The binder, an antibody Fv, covers a surface of short helices and loops on an RNA-binding protein from the Terrabacteria group. Its heavy chain lies over an acidic stretch and a small hydrophobic patch, while its light chain meets an arginine-rich loop.

Target: MSIDGDVIRLGQFLKLADVVEAGSEVKAVLASGSVSVNGEVETRRGRQLRPGDEVTLPGEQLRVG

Starting design: VH: QVQLVQSGAEVKKPGASVKVSCKASGYTSTQRSIHWVRQAPGQGLEWMGRIILRSGDTKYAPRLQDRVTMTRDTSTSTVYMELSSLRSEDTAVYYCARWGYGPLDEKDYWGQGTTVTVSS VL: DVVMTQSPLSLPVTLGQPASISCKSSQSLLDPDGFIDLNWFQQRPGQSPRRLIYEASNRLSGVPDRFSGSGSGTDFTLKISRVEAEDVGVYYCMQDLEGPFTFGQGTRLEIK

Numbering is sequential along each chain rather than by an antibody scheme. All structures and binding changes here are computed, not measured.

## Mutant 1

The substitutions are heavy-chain Leu53→Pro and light-chain Phe35→Ile and Gly99→Leu. The Leu53 backbone hydrogen-bonds to target Asp18, Phe35 lies against target Arg9, Gly11, Gln12 and Arg45, and Gly99 has no stable partner.

The mutant ranks higher, and all three carry forward. Ile35 meets target Arg9, Arg45 and Gly46, Leu99 reaches target Ala22, and Pro53 loses contact. Better light-chain packing may be responsible, though no substitution is isolated.

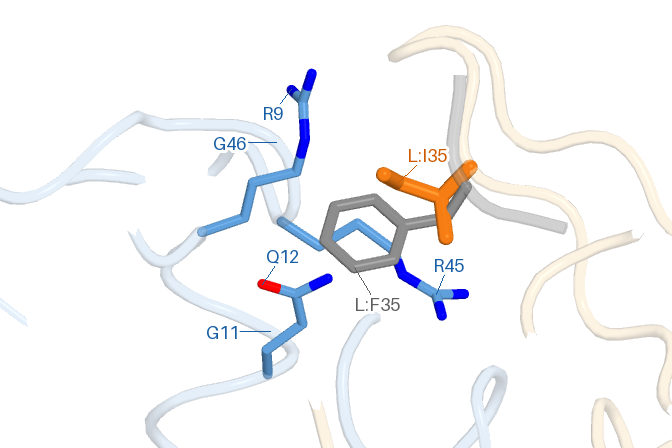
Light-chain Phe35→Ile beside target Arg9, Gln12 and Arg45, with the old side chain gray, the new one orange and target residues blue. These views use one predicted model apiece and draw its polar contacts as dashes; the text follows the consensus of the predictions, so the two can differ.

## Mutant 2

Heavy-chain Trp99→Phe alters a CDR-H3 residue without lasting target contact, while light-chain Ile35→Phe reverts the position beside target Arg9 and Arg45.

Computed binding falls sharply, and the complex cannot be modelled reliably. Since the starting design accommodates Phe35, suspicion falls on losing Trp99, which may support its loop.

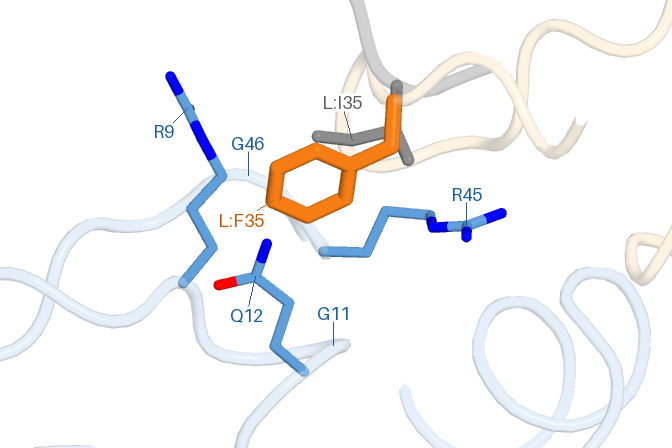
Light-chain Ile35→Phe, overlaid on the earlier pose near target Arg9, Gln12 and Arg45.

## Mutant 3

Heavy-chain Pro53→Phe and Asp57→Ser change noncontacting CDR-H2 positions, and light-chain Asp31→Trp replaces a residue resting on target Arg45.

This ranks lower. Trp31 spreads over target Gly23, Ser24, Lys27 and Arg45, but light-chain Asp33 loses its hydrogen bond to the target Arg45 backbone. The bulky ring may displace its neighbours.

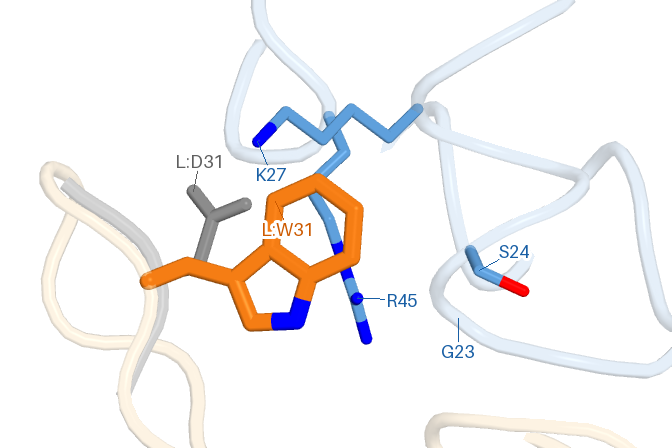
Light-chain Asp31→Trp with target Gly23, Ser24, Lys27 and Arg45.

## Mutant 4

Heavy-chain Lys107→Ser shortens a CDR-H3 residue with no regular target partner.

It is predicted to bind much worse. Ser107 makes no contact either, but heavy-chain Ile52, Tyr101 and Pro103 lose their packing against target Asp18, Lys15 and Ile8, respectively. The lysine probably helps position the loop.

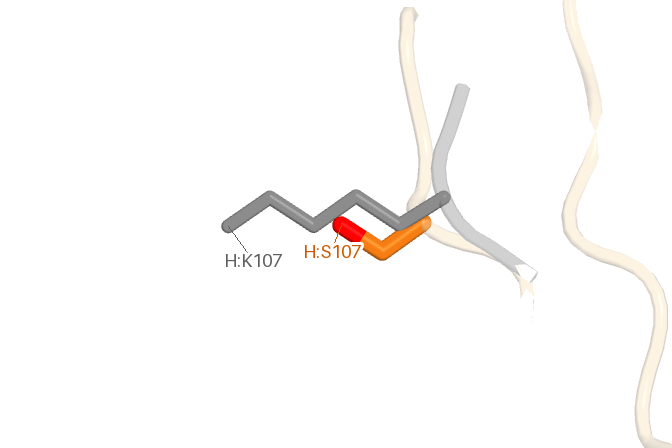
Heavy-chain Lys107→Ser, with the old binder overlaid on the new pose and no target residue nearby.

## Mutant 5

Heavy-chain Leu104→His and light-chain Leu99→His replace leucines touching target Ile3 and Ala22, respectively.

Computed binding goes down. His104 sits against target Ile8, and His99 against target Ala22 and Glu25. Polar rings may suit these largely nonpolar partners less well than leucine does.

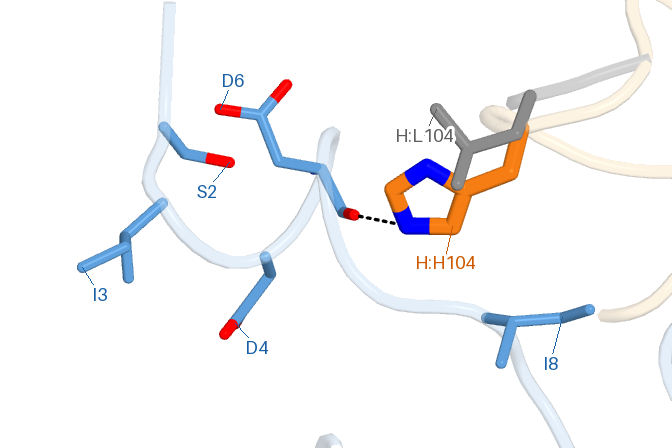
Heavy-chain Leu104→His near target Ile3, Asp6 and Ile8.

## Mutant 6

Light-chain Ile35→Leu reshapes the contact with target Arg9, Arg45 and Gly46, and light-chain Glu98→Asp shortens a residue grazing target Ala22 and Ser24.

The pair ranks lower. Asp98 hydrogen-bonds to target Ser24, but Leu35 only brushes target Lys15, suggesting that isoleucine's branching fits this spot better.

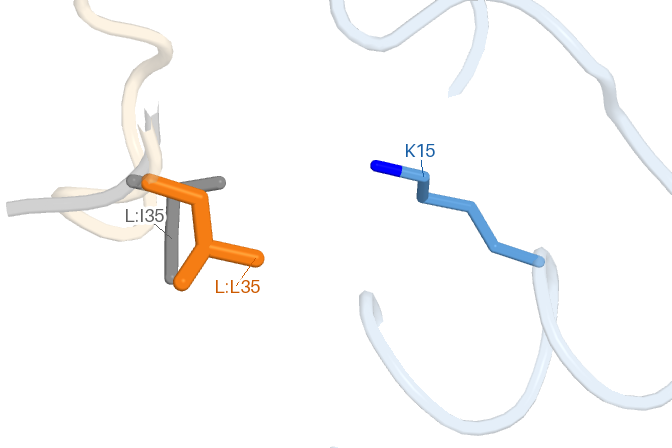
Light-chain Ile35→Leu near target Lys15, with the old binder overlaid on the new pose.

## Mutant 7

The heavy chain takes Ser33→Asp, His35→Tyr and Lys59→Asn. Ser33 hydrogen-bonds to target Asp18 and Glu21, His35 also bonds to Glu21, and Lys59 just reaches target Glu25.

Predicted binding is far worse, with no dependable placement on the target. Adding an acid and removing a base opposite acidic residues plausibly causes repulsion, and the tyrosine may add crowding.

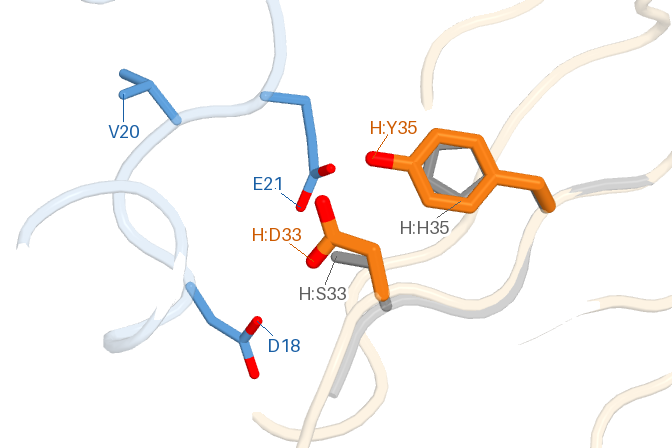
Heavy-chain Ser33→Asp and His35→Tyr, overlaid on the earlier pose by target Asp18, Val20 and Glu21.

## Mutant 8

Light-chain Glu98→Gly removes a CDR-L3 side chain that skims target Ala22 and Ser24.

The mutant ranks far lower, and its pose is uncertain. Such faint contacts hardly explain the loss, but glycine may make the loop too flexible.

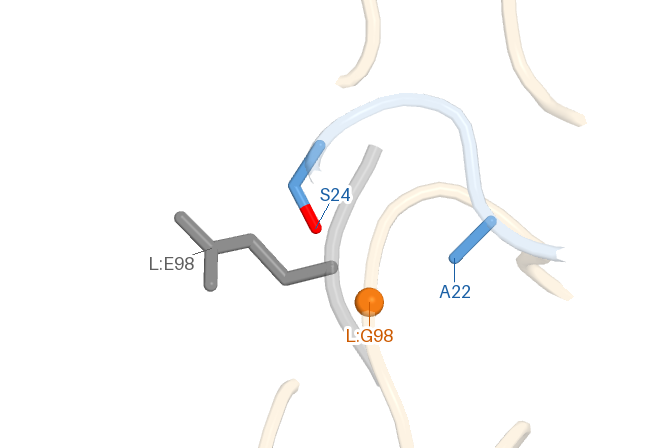
Light-chain Glu98→Gly beside target Ala22 and Ser24.

## Mutant 9

Heavy-chain Gln31→Val comes with light-chain Phe101→Leu. Gln31 lightly touches target Asp18, whereas Phe101 presses against target Glu21 and Ala22.

Computed binding drops steeply, leaving no trustworthy structure. Lost aromatic packing is a plausible cause, although the valine could contribute.

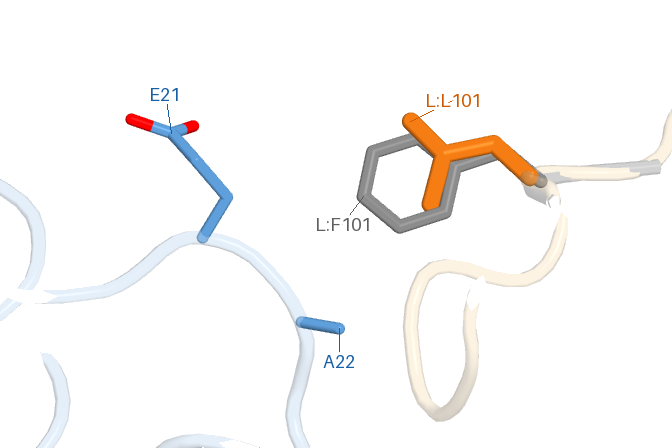
Light-chain Phe101→Leu, overlaid on the earlier pose at target Glu21 and Ala22.

## Mutant 10

Light-chain Asp33→Glu lengthens a CDR-L1 acid. The aspartate forms a salt bridge with target Arg44, lies against Arg44 and Gly46, and hydrogen-bonds to the target backbone at Arg45 and Gly46.

This is predicted to bind better and becomes the best design so far. Glu33 keeps both backbone bonds and lies along target Arg44 and Arg45, without the salt bridge. Its extra methylene may let the carboxylate reach the backbone more comfortably.

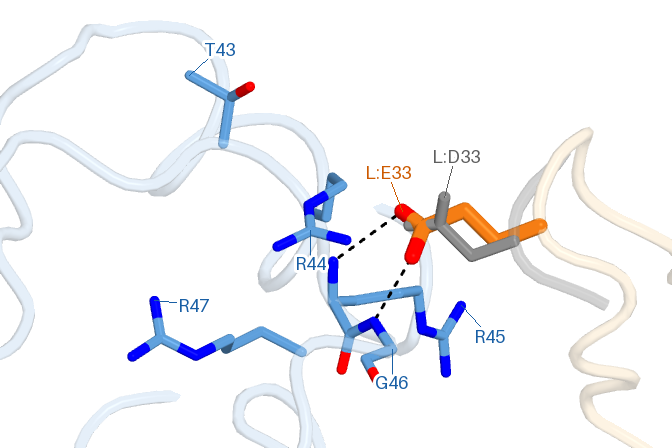
Light-chain Asp33→Glu against the target loop from Thr43 to Arg47.

## Mutant 11

Light-chain Glu33→Asp shortens that acid again beside target Arg44 and Arg45, and light-chain Leu99→Ser replaces a residue now only grazing target Ala22 and Glu25.

The result ranks lower. Asp33 keeps the backbone bonds but shifts its packing from target Arg45 to Gly46, while Ser99 brushes target Ala22. This fits a preference for glutamate, though the serine may share the cost.

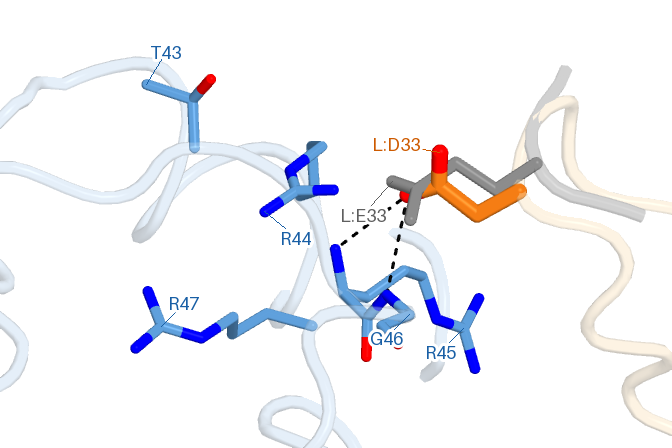
Light-chain Glu33→Asp with target Arg44, Arg45 and Gly46.

## Mutant 12

Heavy-chain Asp105→Asn neutralizes a CDR-H3 residue lying against target Leu16.

Computed binding goes up, and the substitution is kept. Asn105 has no persistent contact, while heavy-chain Leu104 now meets target Leu16. Removing a charge beside a hydrophobic side chain probably makes this patch easier to bury.

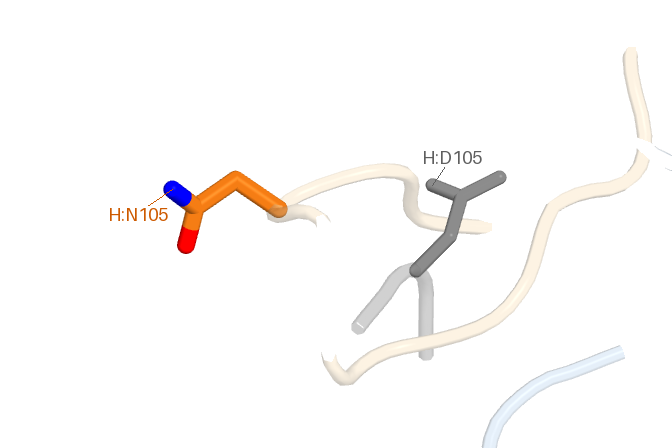
Heavy-chain Asp105→Asn, with the old binder overlaid on the new pose and no target residue in range.

## Mutant 13

Heavy-chain Gln31→Glu changes a marginal contact with target Asp18, and light-chain Leu60→Phe changes a CDR-L2 position off the interface.

The mutant ranks higher, so both are retained. Glu31 still only grazes target Asp18, Phe60 finds no partner, and heavy-chain Asn105 replaces Leu104 against target Leu16. These contacts do not explain the gain.

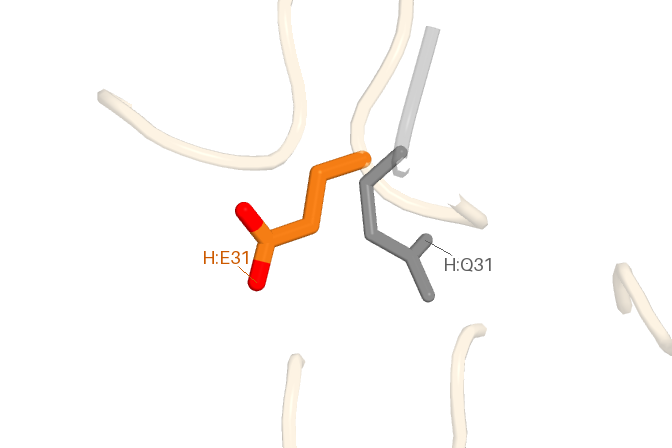
Heavy-chain Gln31→Glu, with no target residue close enough to draw.

## Mutant 14

Heavy-chain Arg32→Thr replaces a CDR-H1 residue in faint contact with target Leu16 and Asp18.

It is predicted to bind worse. Thr32 brushes only Asp18, and heavy-chain Lys59 loses its salt bridge to target Glu21. Arginine's charge may help near this acidic stretch even without close pairing.

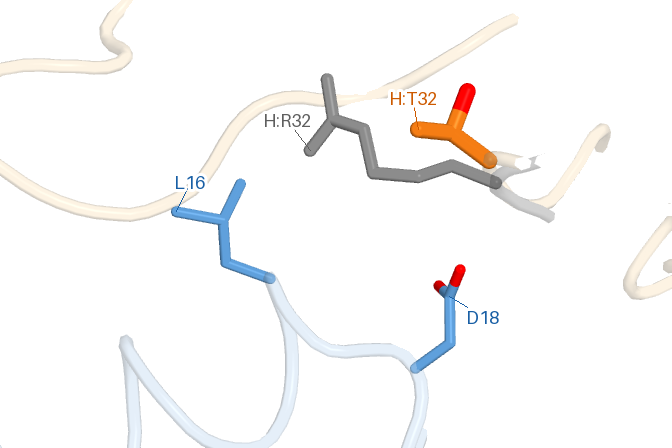
Heavy-chain Arg32→Thr near target Leu16 and Asp18.

## Mutant 15

Light-chain Asp96→Tyr replaces a CDR-L3 residue that forms a salt bridge with target Lys15 and a backbone-to-backbone hydrogen bond with target Gly23.

This ranks far lower and gives no reliable complex. Tyrosine cannot supply the charge pair, and its bulk may also disrupt the backbone contact.

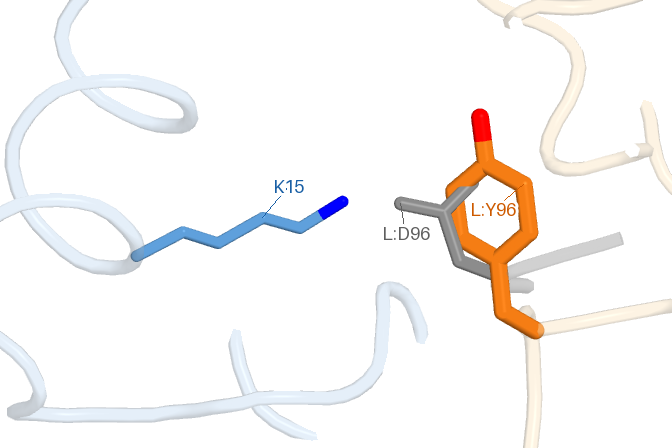
Light-chain Asp96→Tyr beside target Lys15.

## Mutant 16

Heavy-chain Arg54→Lys joins light-chain Ile35→Leu and Glu55→Lys. Arg54 skims target Ala17, Ile35 rests on target Arg45, and Glu55 hydrogen-bonds to target Gln12.

Computed binding goes down greatly, and no convincing pose emerges. Charge reversal near the target's basic residues is a likely contributor, and Leu35 also features in the lower-ranking mutant 6.

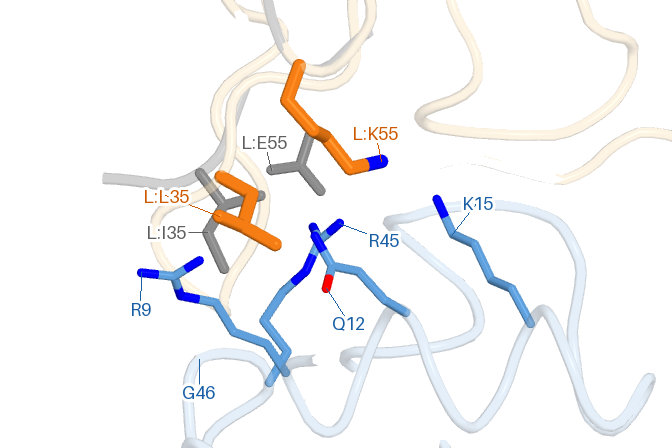
Light-chain Ile35→Leu and Glu55→Lys, overlaid on the earlier pose near target Arg9, Gln12, Lys15 and Arg45.

## Mutant 17

Heavy-chain Arg32→Val puts a nonpolar residue where arginine grazes target Leu16 and Asp18.

The mutant is predicted to bind much worse. Val32 still brushes Asp18, so the contacts say little. Like threonine, it removes the charge and adds branching near the backbone, and lacking a hydroxyl may cost it more.

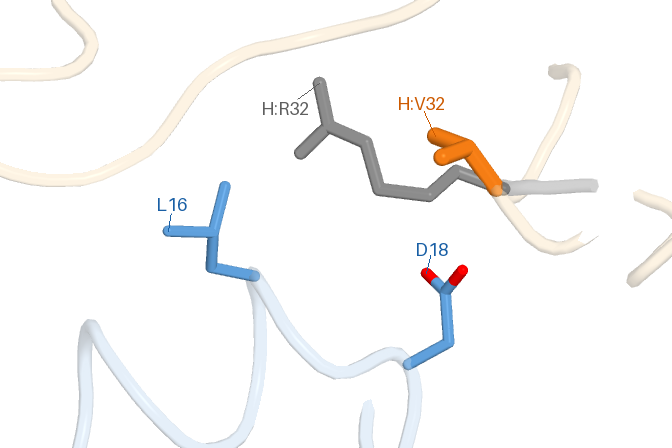
Heavy-chain Arg32→Val near target Leu16 and Asp18.

## Mutant 18

Heavy-chain Lys59→Arg changes the salt-bridge partner of target Glu21 and Glu25. Light-chain Glu33→Asn changes the acid bonded to the target backbone at Arg45 and Gly46.

The pair ranks far lower. Arg59 preserves both salt bridges, whereas Asn33 loses the backbone bonds and only rests against target Arg45. That points to the asparagine, without isolating it.

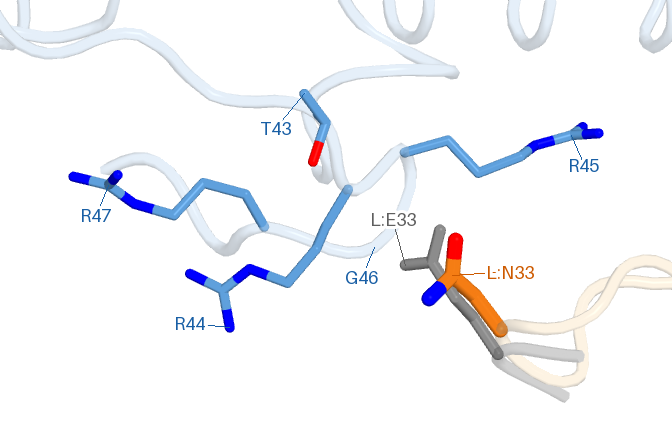
Light-chain Glu33→Asn against the target loop from Thr43 to Arg47.

## What the target wants

The best design overall is mutant 13, which ranks far higher than the start and has a confidently predicted interface. It carries heavy-chain Gln31→Glu, Leu53→Pro and Asp105→Asn, with light-chain Asp33→Glu, Phe35→Ile, Leu60→Phe and Gly99→Leu.

Final design: VH: QVQLVQSGAEVKKPGASVKVSCKASGYTSTERSIHWVRQAPGQGLEWMGRIIPRSGDTKYAPRLQDRVTMTRDTSTSTVYMELSSLRSEDTAVYYCARWGYGPLNEKDYWGQGTTVTVSS VL: DVVMTQSPLSLPVTLGQPASISCKSSQSLLDPEGIIDLNWFQQRPGQSPRRLIYEASNRFSGVPDRFSGSGSGTDFTLKISRVEAEDVGVYYCMQDLELPFTFGQGTRLEIK

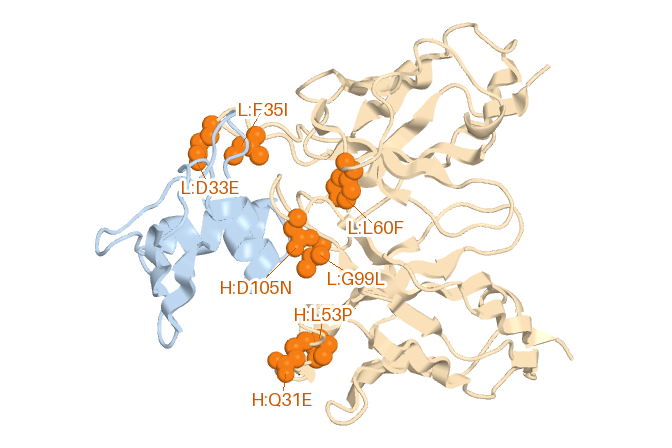
The final complex, with the target pale blue, the binder pale orange and side chains that differ from the start as orange spheres.

The predictions favor light-chain acids opposite the target's basic surface: Glu33 on the backbone of target Arg45 and Gly46, Asp31 and Asp37 paired with Arg45, and Asp96 paired with target Lys15. Light-chain Glu55 bonds to target Gln12, the Leu97 backbone to target Gly23 and Ser24, and light-chain Ile35 and Phe101 supply branched and aromatic packing.

The heavy chain meets the target's acids with Ser33 at target Asp18, Arg50 at target Glu21, and Lys59 at both target Glu21 and Glu25. Over target Leu16, heavy-chain Tyr101 provides a ring, and neutral Asn105 is preferred to aspartate.

The predictions argue against disturbing this charge complementarity and, less certainly, against bulk at light-chain position 31. They also favor keeping heavy-chain Arg32 and Lys107 and light-chain Glu98. These make little or no target contact, yet a single substitution at each can lower computed binding sharply.